Side-chain swaps in a nanobody directed at a PadR family regulator

A surface that mixes charged and nonpolar groups sets a binder two chemical tasks at once: it must cover the nonpolar groups closely, and it must compensate any charges that it takes out of water. The site studied here, on a PadR family transcriptional regulator from Pseudomonadota, posed this problem. It was largely helical, with glutamates and arginines lying beside aliphatic and aromatic side chains.

The target sequence, possibly a single domain of the protein, was: MDYSVDADMSPPLIECLGGVETVGDALSLIAACGEHDTDRVLLQASALPPSFFELSTGFAGEFIQKLVNYRLRVAGVFPPDRAYPERFREYLLEARRGPQFRAFVQRPDALVWLGSV

The starting binder was a nanobody of 122 residues: QVQLVESGGGSVQPGESLRLSCQASGRDSDLNAMAWYRQAPGKQRELVARILRDGTAKYGDSAWGRFTISRDNTRNTVYLQMTSLNVEDTAVYYCNGERFVGSPFFDIEEYWGRGTQVTVSS

This is the structural model for those sequences.
């Protein structure tokens, strides 16, 4: 699990940069949140395996469900200059409005949402 | 529970136009995707047009430049503007809707209307 911590944010931010291979790797992010006293997580699209983007595998659903069940606020950054499977692009339209997991096109917008109360 | 109600069907002559409407109502009726399907007697149901929340639309072969799908998200309503109708367009037209459900919205629910009859005859 490759992540960074921005301890200067309030609350601190855990940013996942890579090393997500299995659904169970969500537990590593949960543990990192506990270690750094935060519930705010940012996921980079580049850190996620191809199976995440294929919704029929169930990977994204199970991975994100584990994080939100722990009451984390999770943002995903999905730049438009990358091709995504059609069903994932449709899902992103719904996820842009999500209360616990929310999708963004740009990292600065995700940070604003993660820093809000 | 989402309910889809179609309206605007009827009998017309070849070359005429119709506009179908379908309103989604009930709890959580702001659907991610809405669509029109049709089924003529003895044929399989086929996609006519599908539209996403952001207005992105796709058309089946049967719509071939003659039909336009649109939606009004404030009214949770989808429309099908049909022009240059011919006898092969005679069918029951069904409204279809999809939403992502659950938390965090990875499950999909699908809804169907009862259908509205379109009849094109001389």
């Amino acid at each position: 699990m490759d992540y960074s911590v921005d301890a200067d944010m309030s609350p601190p931010l855990i940013e996942c940069l890579g090393g997500v291979e299995t659904v169970g790797d969500a537990l590593s992010l949960i543990a990192a949140c506990g270690e750094h006293d935060t519930d705010r997580v940012l996921l980079q699209a580049s850190a996620l395996p191809p199976s995440f983007f294929e919704l029929s595998t169930g990977f994204a659903g199970e991975f994100i469900q584990k994080l939100v069940n722990y009451r984390l606020r999770v943002a995903g950054v999905f730049p438009p200059d990358r091709a995504y499977p059609e069903r994932f692009r449709e899902y992103l339209l719904e996820a842009r409005r999500g209360p616990q997991f929310r999708a963004f096109v740009q990292r600065p917008d995700a940070l604003v949402w993660l820093g809000s109360v | 529970q989402v309910q889809l109600v179609e309206s605007g069907g009827g009998s017309v002559q070849p070359g005429e136009s119709l506009r179908l409407s379908c309103q989604a109502s009930g709890r959580d009726s702001d659907l991610n995707a809405m669509a029109w399907y049709r089924q003529a007697p003895g044929k399989q149901r086929e996609l006519v047009a599908r539209i996403l929340r952001d207005g992105t639309a796709k058309y089946g072969d049967s719509a071939w430049g003659r039909f336009t799908i649109s939606r009004d998200n404030t009214r949770n309503t989808v429309y099908l503007q049909m022009t240059s109708l011919n006898v092969e367009d005679t069918a029951v037209y069904y409204c279809n809707g999809e939403r992502f459900v659950g938390s965090p919205f990875f499950d999909i629910e699908e809804y169907w209307g009862r259908g509205t009859q379109v009849t094109v005859s001389s």

Residues were numbered sequentially along each chain, not by an antibody scheme. All structures and outcomes came from computation, and none was measured by experiment. Each trial altered the best design so far, called the template, and was compared with it.

In the starting model, the binder's CDR2 loop formed salt bridges from Arg50, Arg53 and Lys58 to target Glu90, Glu94 and Glu86, respectively. In CDR3, Glu98 paired with target Arg87, while Phe100, Pro104, Phe105, Phe106 and Ile108 lay against the target surface.

The first trial put methionine in place of Leu52 in CDR2, and predicted binding deteriorated. The leucine had rested against target Glu90 and Leu93. The variant could not be placed reliably, so its contacts were unknown, although a longer, more flexible chain may have been harder to settle there.

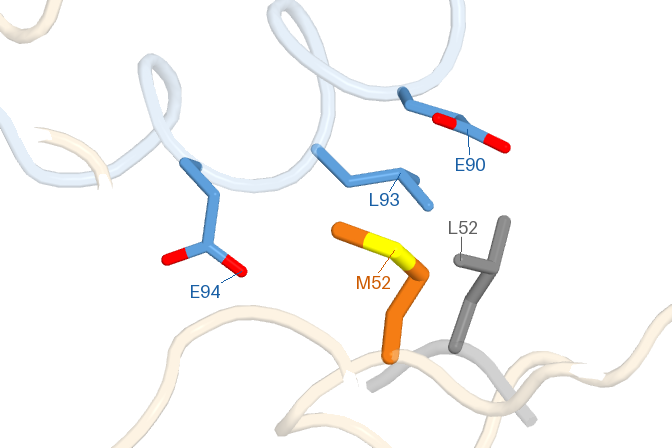
Methionine in place of Leu52, with the old side chain in gray, the new one in orange, and target Glu90, Leu93 and Glu94 in blue. These views use one predicted model apiece and draw its polar contacts as dashes; a bond that most other predictions lack is treated as absent in the text.

The variant with lysine in place of Arg53 was predicted to bind far worse. The arginine had formed a salt bridge with target Glu94, close to the like charge of target Arg97. No dependable pose emerged, but since lysine kept the charge, the result suggested a need for arginine's reach or its broad, hydrogen-bonding guanidinium group.

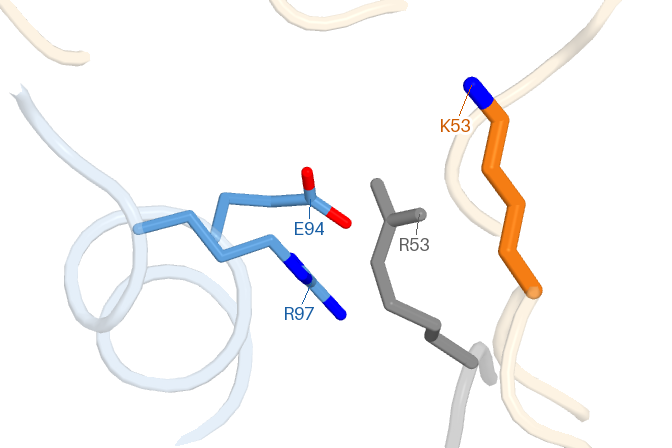
Lysine in place of Arg53, with target Glu94 and Arg97.

Threonine in place of Leu52 was worth a look, because it left predicted binding about where it was. The smaller residue kept the contact with target Glu90 and gave up the one with target Leu93, which therefore seemed to contribute little. The template stayed as it was.

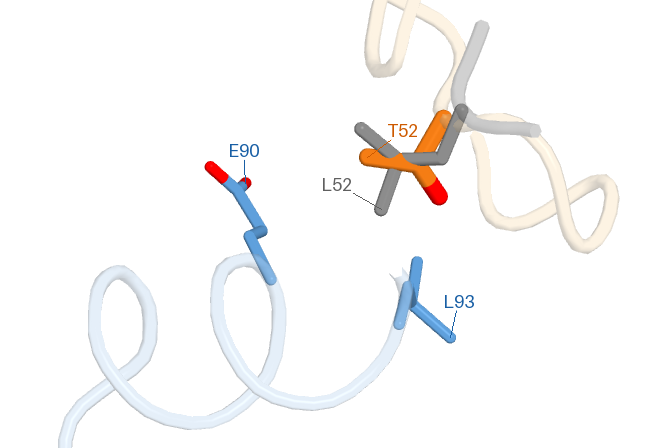
Threonine in place of Leu52, with target Glu90 and Leu93.

With histidine in place of Phe106 in CDR3, the binder performed worse than the template in the calculations. The phenyl ring had sat among target Leu55, Ala60, Gly61, Ile64 and Tyr91. The variant's position was uncertain, but a smaller, polar ring would plausibly be a poor match for such nonpolar surroundings.

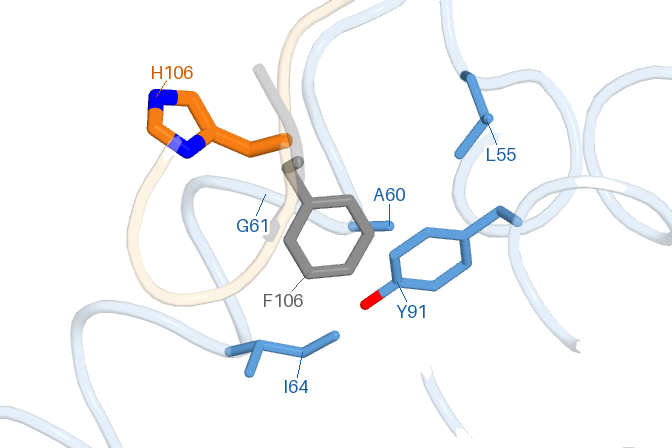
Histidine in place of Phe106, with target Leu55, Ala60, Gly61, Ile64 and Tyr91.

After tyrosines were put in place of both Leu52 and Arg53, modelled binding deteriorated sharply, and no trustworthy complex was obtained. The swaps added bulk beside target Glu90 and Leu93 and removed the charge that had paired with target Glu94. Either change could have been responsible.

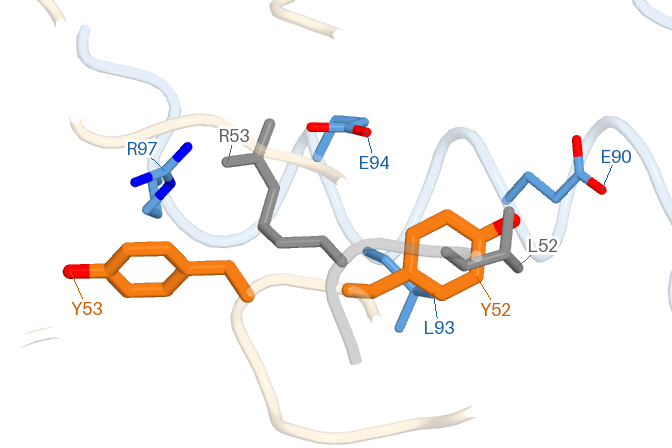
Tyrosines in place of Leu52 and Arg53, with target Glu90, Leu93, Glu94 and Arg97.

The variant with phenylalanine in place of Pro104 was predicted to bind far better. Proline had touched target Ile64 and Gln65 and made a backbone hydrogen bond to target Tyr91. Phenylalanine preserved these interactions and extended to target Val68 and Phe101, probably burying nonpolar surface beyond the reach of the compact proline ring.

The surrounding interface also adjusted. Binder Asn32, Phe105 and Phe106 gained contacts with target Glu94, Arg96 and Phe101, respectively. Binder Leu52 and Asp54 left target Leu93, and binder Arg53 no longer lay near target Arg97. This variant became the template.

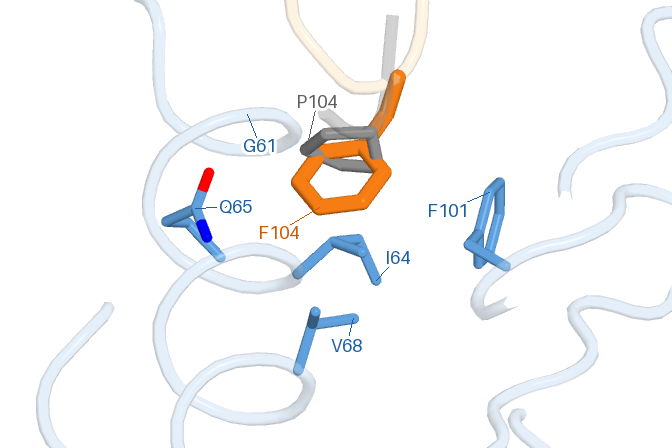
Phenylalanine in place of Pro104, with target Gly61, Ile64, Gln65, Val68 and Phe101.

Leucine in place of Phe106 was instructive, because it greatly impaired predicted binding. Leucine still met target Ala60, Gly61 and Tyr91 but fell short of Leu55, Ile64 and Phe101, and binder Phe104 also lost target Phe101. Together with the histidine result, this suggested that the position needed both the size and the nonpolar character of a phenyl ring.

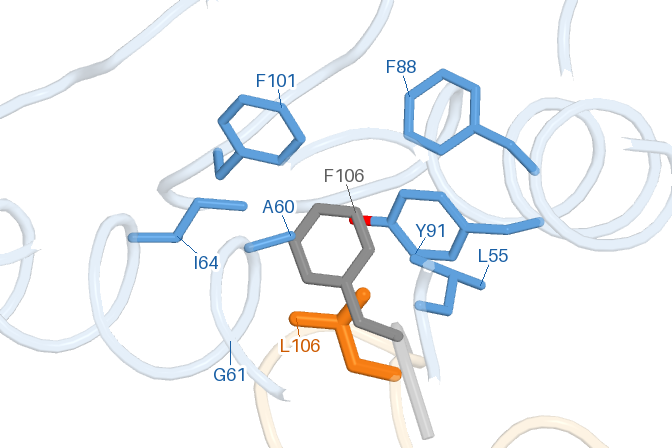
Leucine in place of Phe106, with target Leu55, Ala60, Gly61, Ile64, Phe88, Tyr91 and Phe101.

With tyrosine in place of Arg50 and threonine in place of Phe100, computed performance against the target was far worse than the template's. Arg50 had paired with target Glu90, and Phe100 had lain across target Glu90, Tyr91 and Glu94. A charge and a broad packing surface were thus removed together. Their effects could not be separated, and the new arrangement was unresolved.

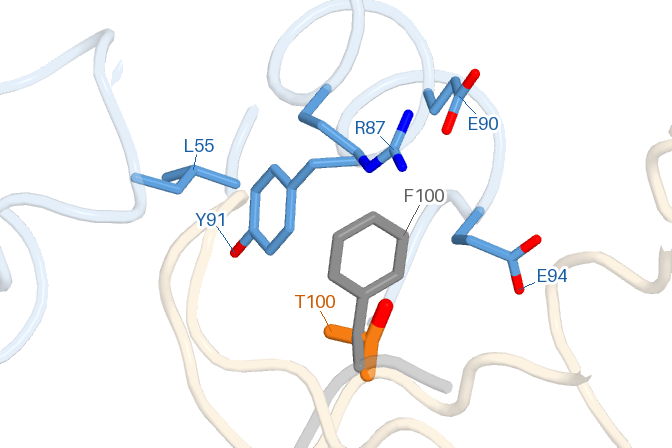
Threonine in place of Phe100, laid onto the template's pose, with target Leu55, Arg87, Glu90, Tyr91 and Glu94.

With glycine in place of Phe104, predicted binding deteriorated steeply. The backbone hydrogen bond to target Tyr91 survived, but the packing against target Ile64, Gln65, Val68 and Phe101 vanished, and binder Ile108 left target Arg87. A new hydrogen bond from binder Ser103 to target Gln65 did not make up the loss. The side chain therefore appeared to supply much of this position's value, though glycine may also have loosened the loop.

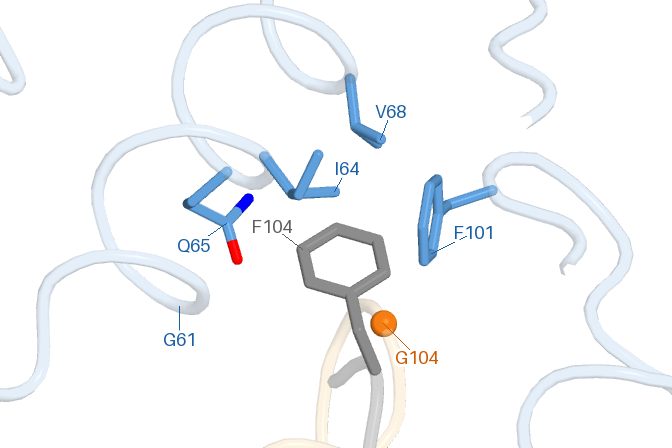
Glycine in place of Phe104, with target Gly61, Ile64, Gln65, Val68 and Phe101.

The variant with leucines in place of Phe105 and Phe106 was computed to bind far worse. Residue 105 shifted from target Arg96 to Glu94, residue 106 retained only target Tyr91, and binder Phe104 again lost target Phe101. Leucine at 106 had already been very costly alone, so the effect of its neighbour remained unclear.

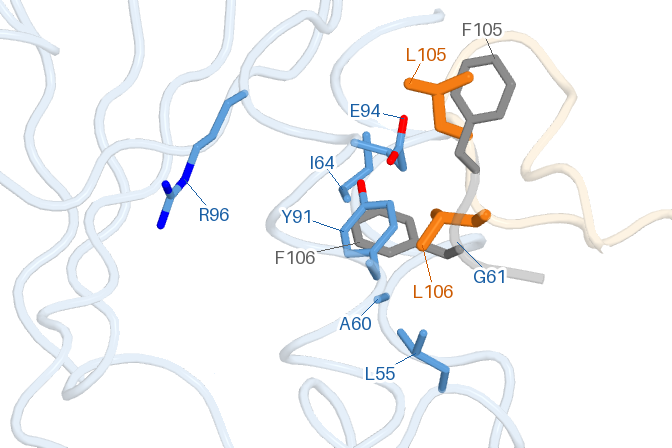
Leucines in place of Phe105 and Phe106, with target Leu55, Ala60, Gly61, Ile64, Tyr91, Glu94 and Arg96.

Phenylalanine in place of Leu52, together with tyrosine in place of Phe104, merited attention because the pair severely impaired modelled binding. No reliable structure was available to explain this. The added hydroxyl may have been unwelcome near target Ile64, Val68 and Phe101, or the larger residue at 52 may have crowded target Glu90.

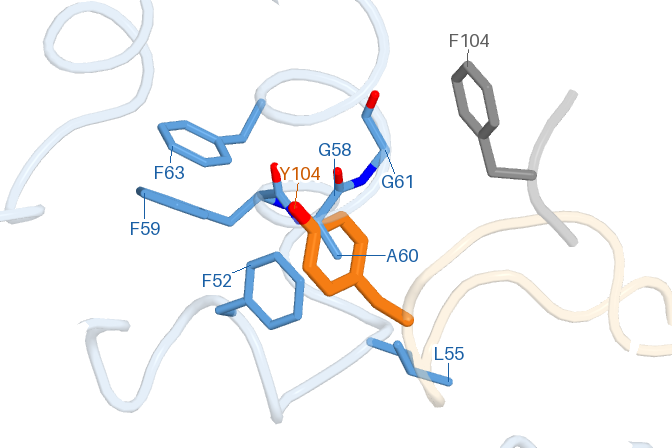
Tyrosine in place of Phe104, laid onto the template's pose, with target Phe52, Leu55, Gly58, Phe59, Ala60, Gly61 and Phe63.

With arginine in place of Phe100 and isoleucine in place of Phe105, the binder was predicted to perform far worse than the template. Arginine might have seemed a natural partner for target Glu90 and Glu94, but the ring it replaced had packed against them and against target Tyr91. The second swap removed the ring beside target Arg96. The variant could not be positioned with confidence, and neither swap could be singled out.

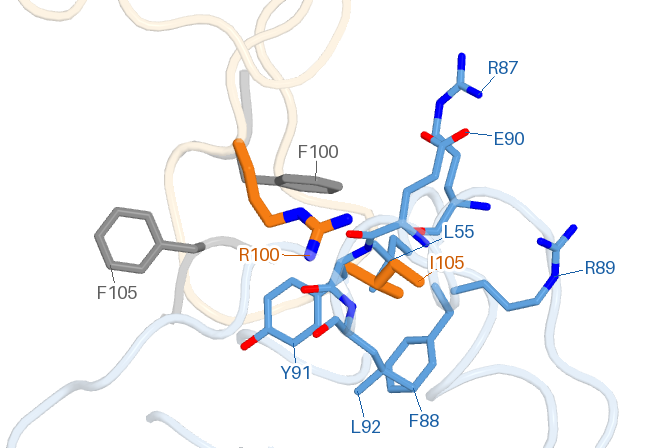
Arginine in place of Phe100 and isoleucine in place of Phe105, laid onto the template's pose, with target Leu55 and Arg87 through Leu92.

After threonine was put in place of Phe105, expected binding deteriorated greatly. The phenylalanine had leaned on target Arg96, whereas threonine found no lasting partner. Binder Phe104 also lost its hydrogen bond to target Tyr91 and its contact with target Phe101, while binder Phe106 lost target Ile64. The branched threonine may thus have distorted the loop that presented the flanking rings.

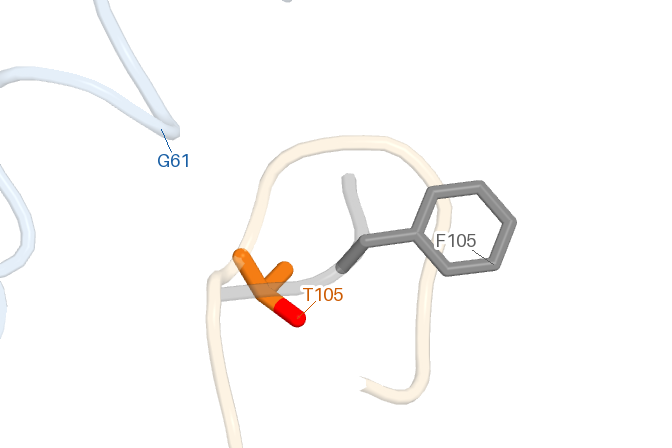
Threonine in place of Phe105, with the old binder laid onto the new pose and target Gly61 drawn.

The variant with aspartate in place of Glu98 and proline in place of Ser103 was predicted to bind better. The shorter acid kept the salt bridge to target Arg87 and remained near target Glu90, while proline, like serine, only grazed target Gln65. Elsewhere, binder Asn32 gained a hydrogen bond to target Glu90. Proline may have stiffened CDR3, but the local contacts did not explain the gain, and neither swap could be credited alone. Both were carried forward into the template.

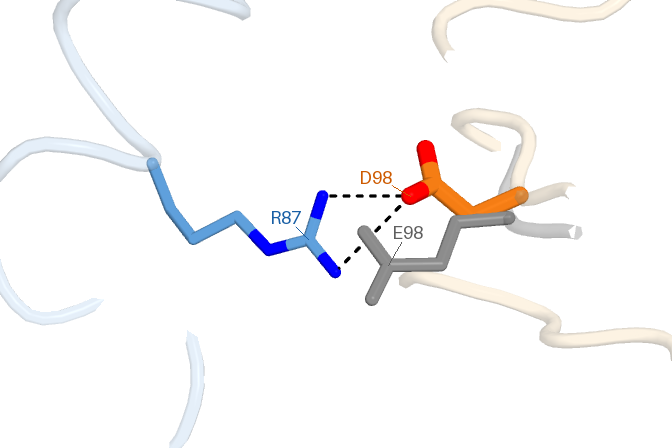
Aspartate in place of Glu98, with target Arg87.

Glycine in place of Phe105 deserved a look, because it hardly moved predicted binding. Glycine merely brushed target Tyr91 and Arg96, yet the other contacts held. The ring's packing on target Arg96 thus seemed dispensable, and the threonine result more likely reflected disturbance of its neighbours, although the two trials used different templates. The swap was not retained.

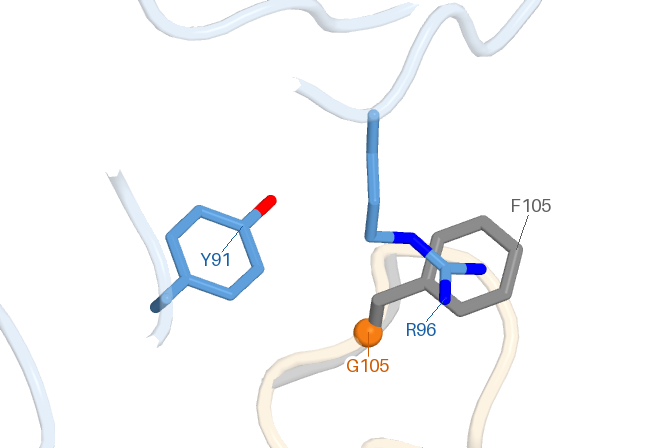
Glycine in place of Phe105, with target Tyr91 and Arg96.

With asparagine in place of Asp30 in CDR1, the modelled binder performed on par with the template. Neither residue engaged the target consistently, so removing the charge presumably mattered little. The template kept its aspartate.

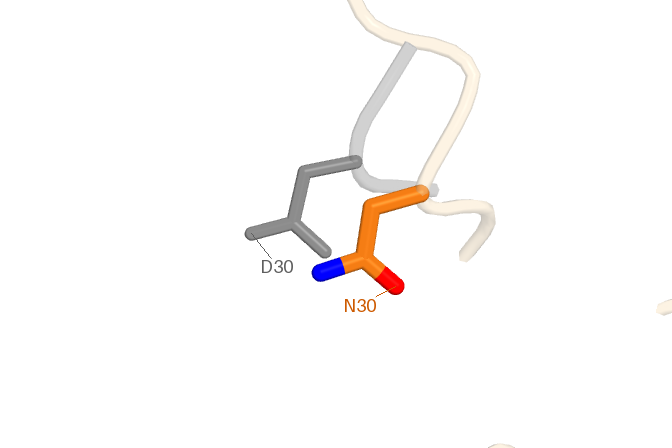
Asparagine in place of Asp30, with no target residue near enough to be drawn.

With leucines in place of Asn32 and Arg53, predicted binding deteriorated. The hydrogen bond from residue 32 to target Glu90 disappeared, and the salt bridge from residue 53 to target Glu94 gave way to a glancing touch. Binder Phe100 gained a contact with target Leu55, but this apparently did not offset the loss of polar partners for the glutamates. The share of each swap was unknown.

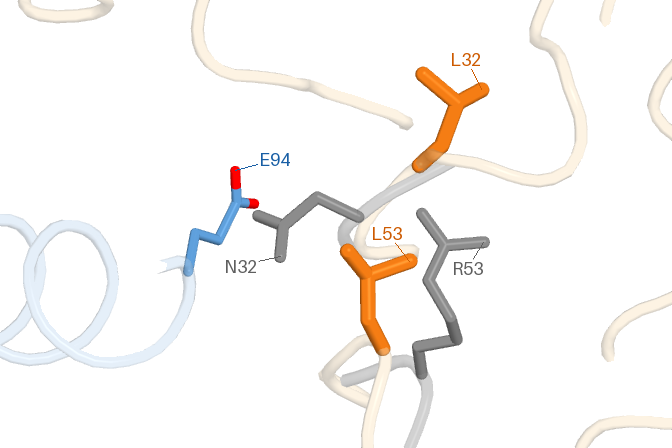
Leucines in place of Asn32 and Arg53, with the old binder laid onto the new pose and target Glu94 drawn.

The best design overall carried aspartate in place of Glu98, proline in place of Ser103 and phenylalanine in place of Pro104. Its interface was modelled with confidence, and it was predicted to bind far better than the starting nanobody.

Its sequence was: QVQLVESGGGSVQPGESLRLSCQASGRDSDLNAMAWYRQAPGKQRELVARILRDGTAKYGDSAWGRFTISRDNTRNTVYLQMTSLNVEDTAVYYCNGDRFVGPFFFDIEEYWGRGTQVTVSS

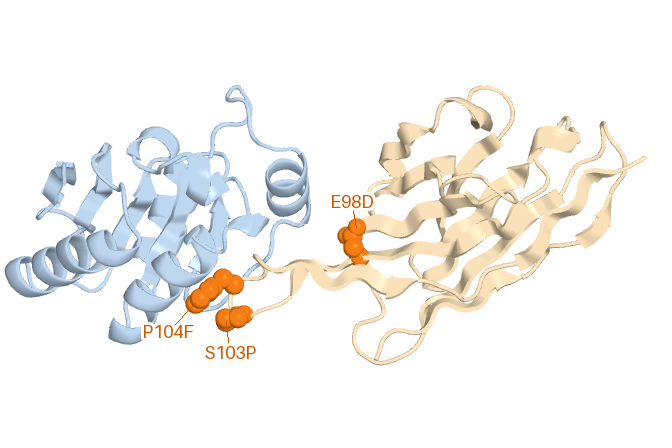
The whole final complex, with the target in pale blue, the binder in pale orange, and the swapped side chains Asp98, Pro103 and Phe104 as orange spheres.

Taken together, the predictions favored phenylalanine at binder positions 104 and 106, covering the nonpolar patch formed by target Leu55, Ala60, Ile64, Val68, Tyr91 and Phe101. Beside that patch they favored polar partners for the target's charges, most clearly arginine at 53 opposite target Glu94. Binder Asn32, Arg50 and Phe100 appeared worth keeping, though they were changed only in combination, and the salt bridge from binder Lys58 went untested. Aspartate at 98 and proline at 103 were favored as a pair.

The predictions tolerated asparagine at binder position 30, threonine at 52 and glycine at 105. They argued against smaller or more polar side chains at 104 and 106, lysine at 53, methionine at 52, and threonine at 105, where the main requirement seemed to be that both neighbouring rings stayed seated on the target.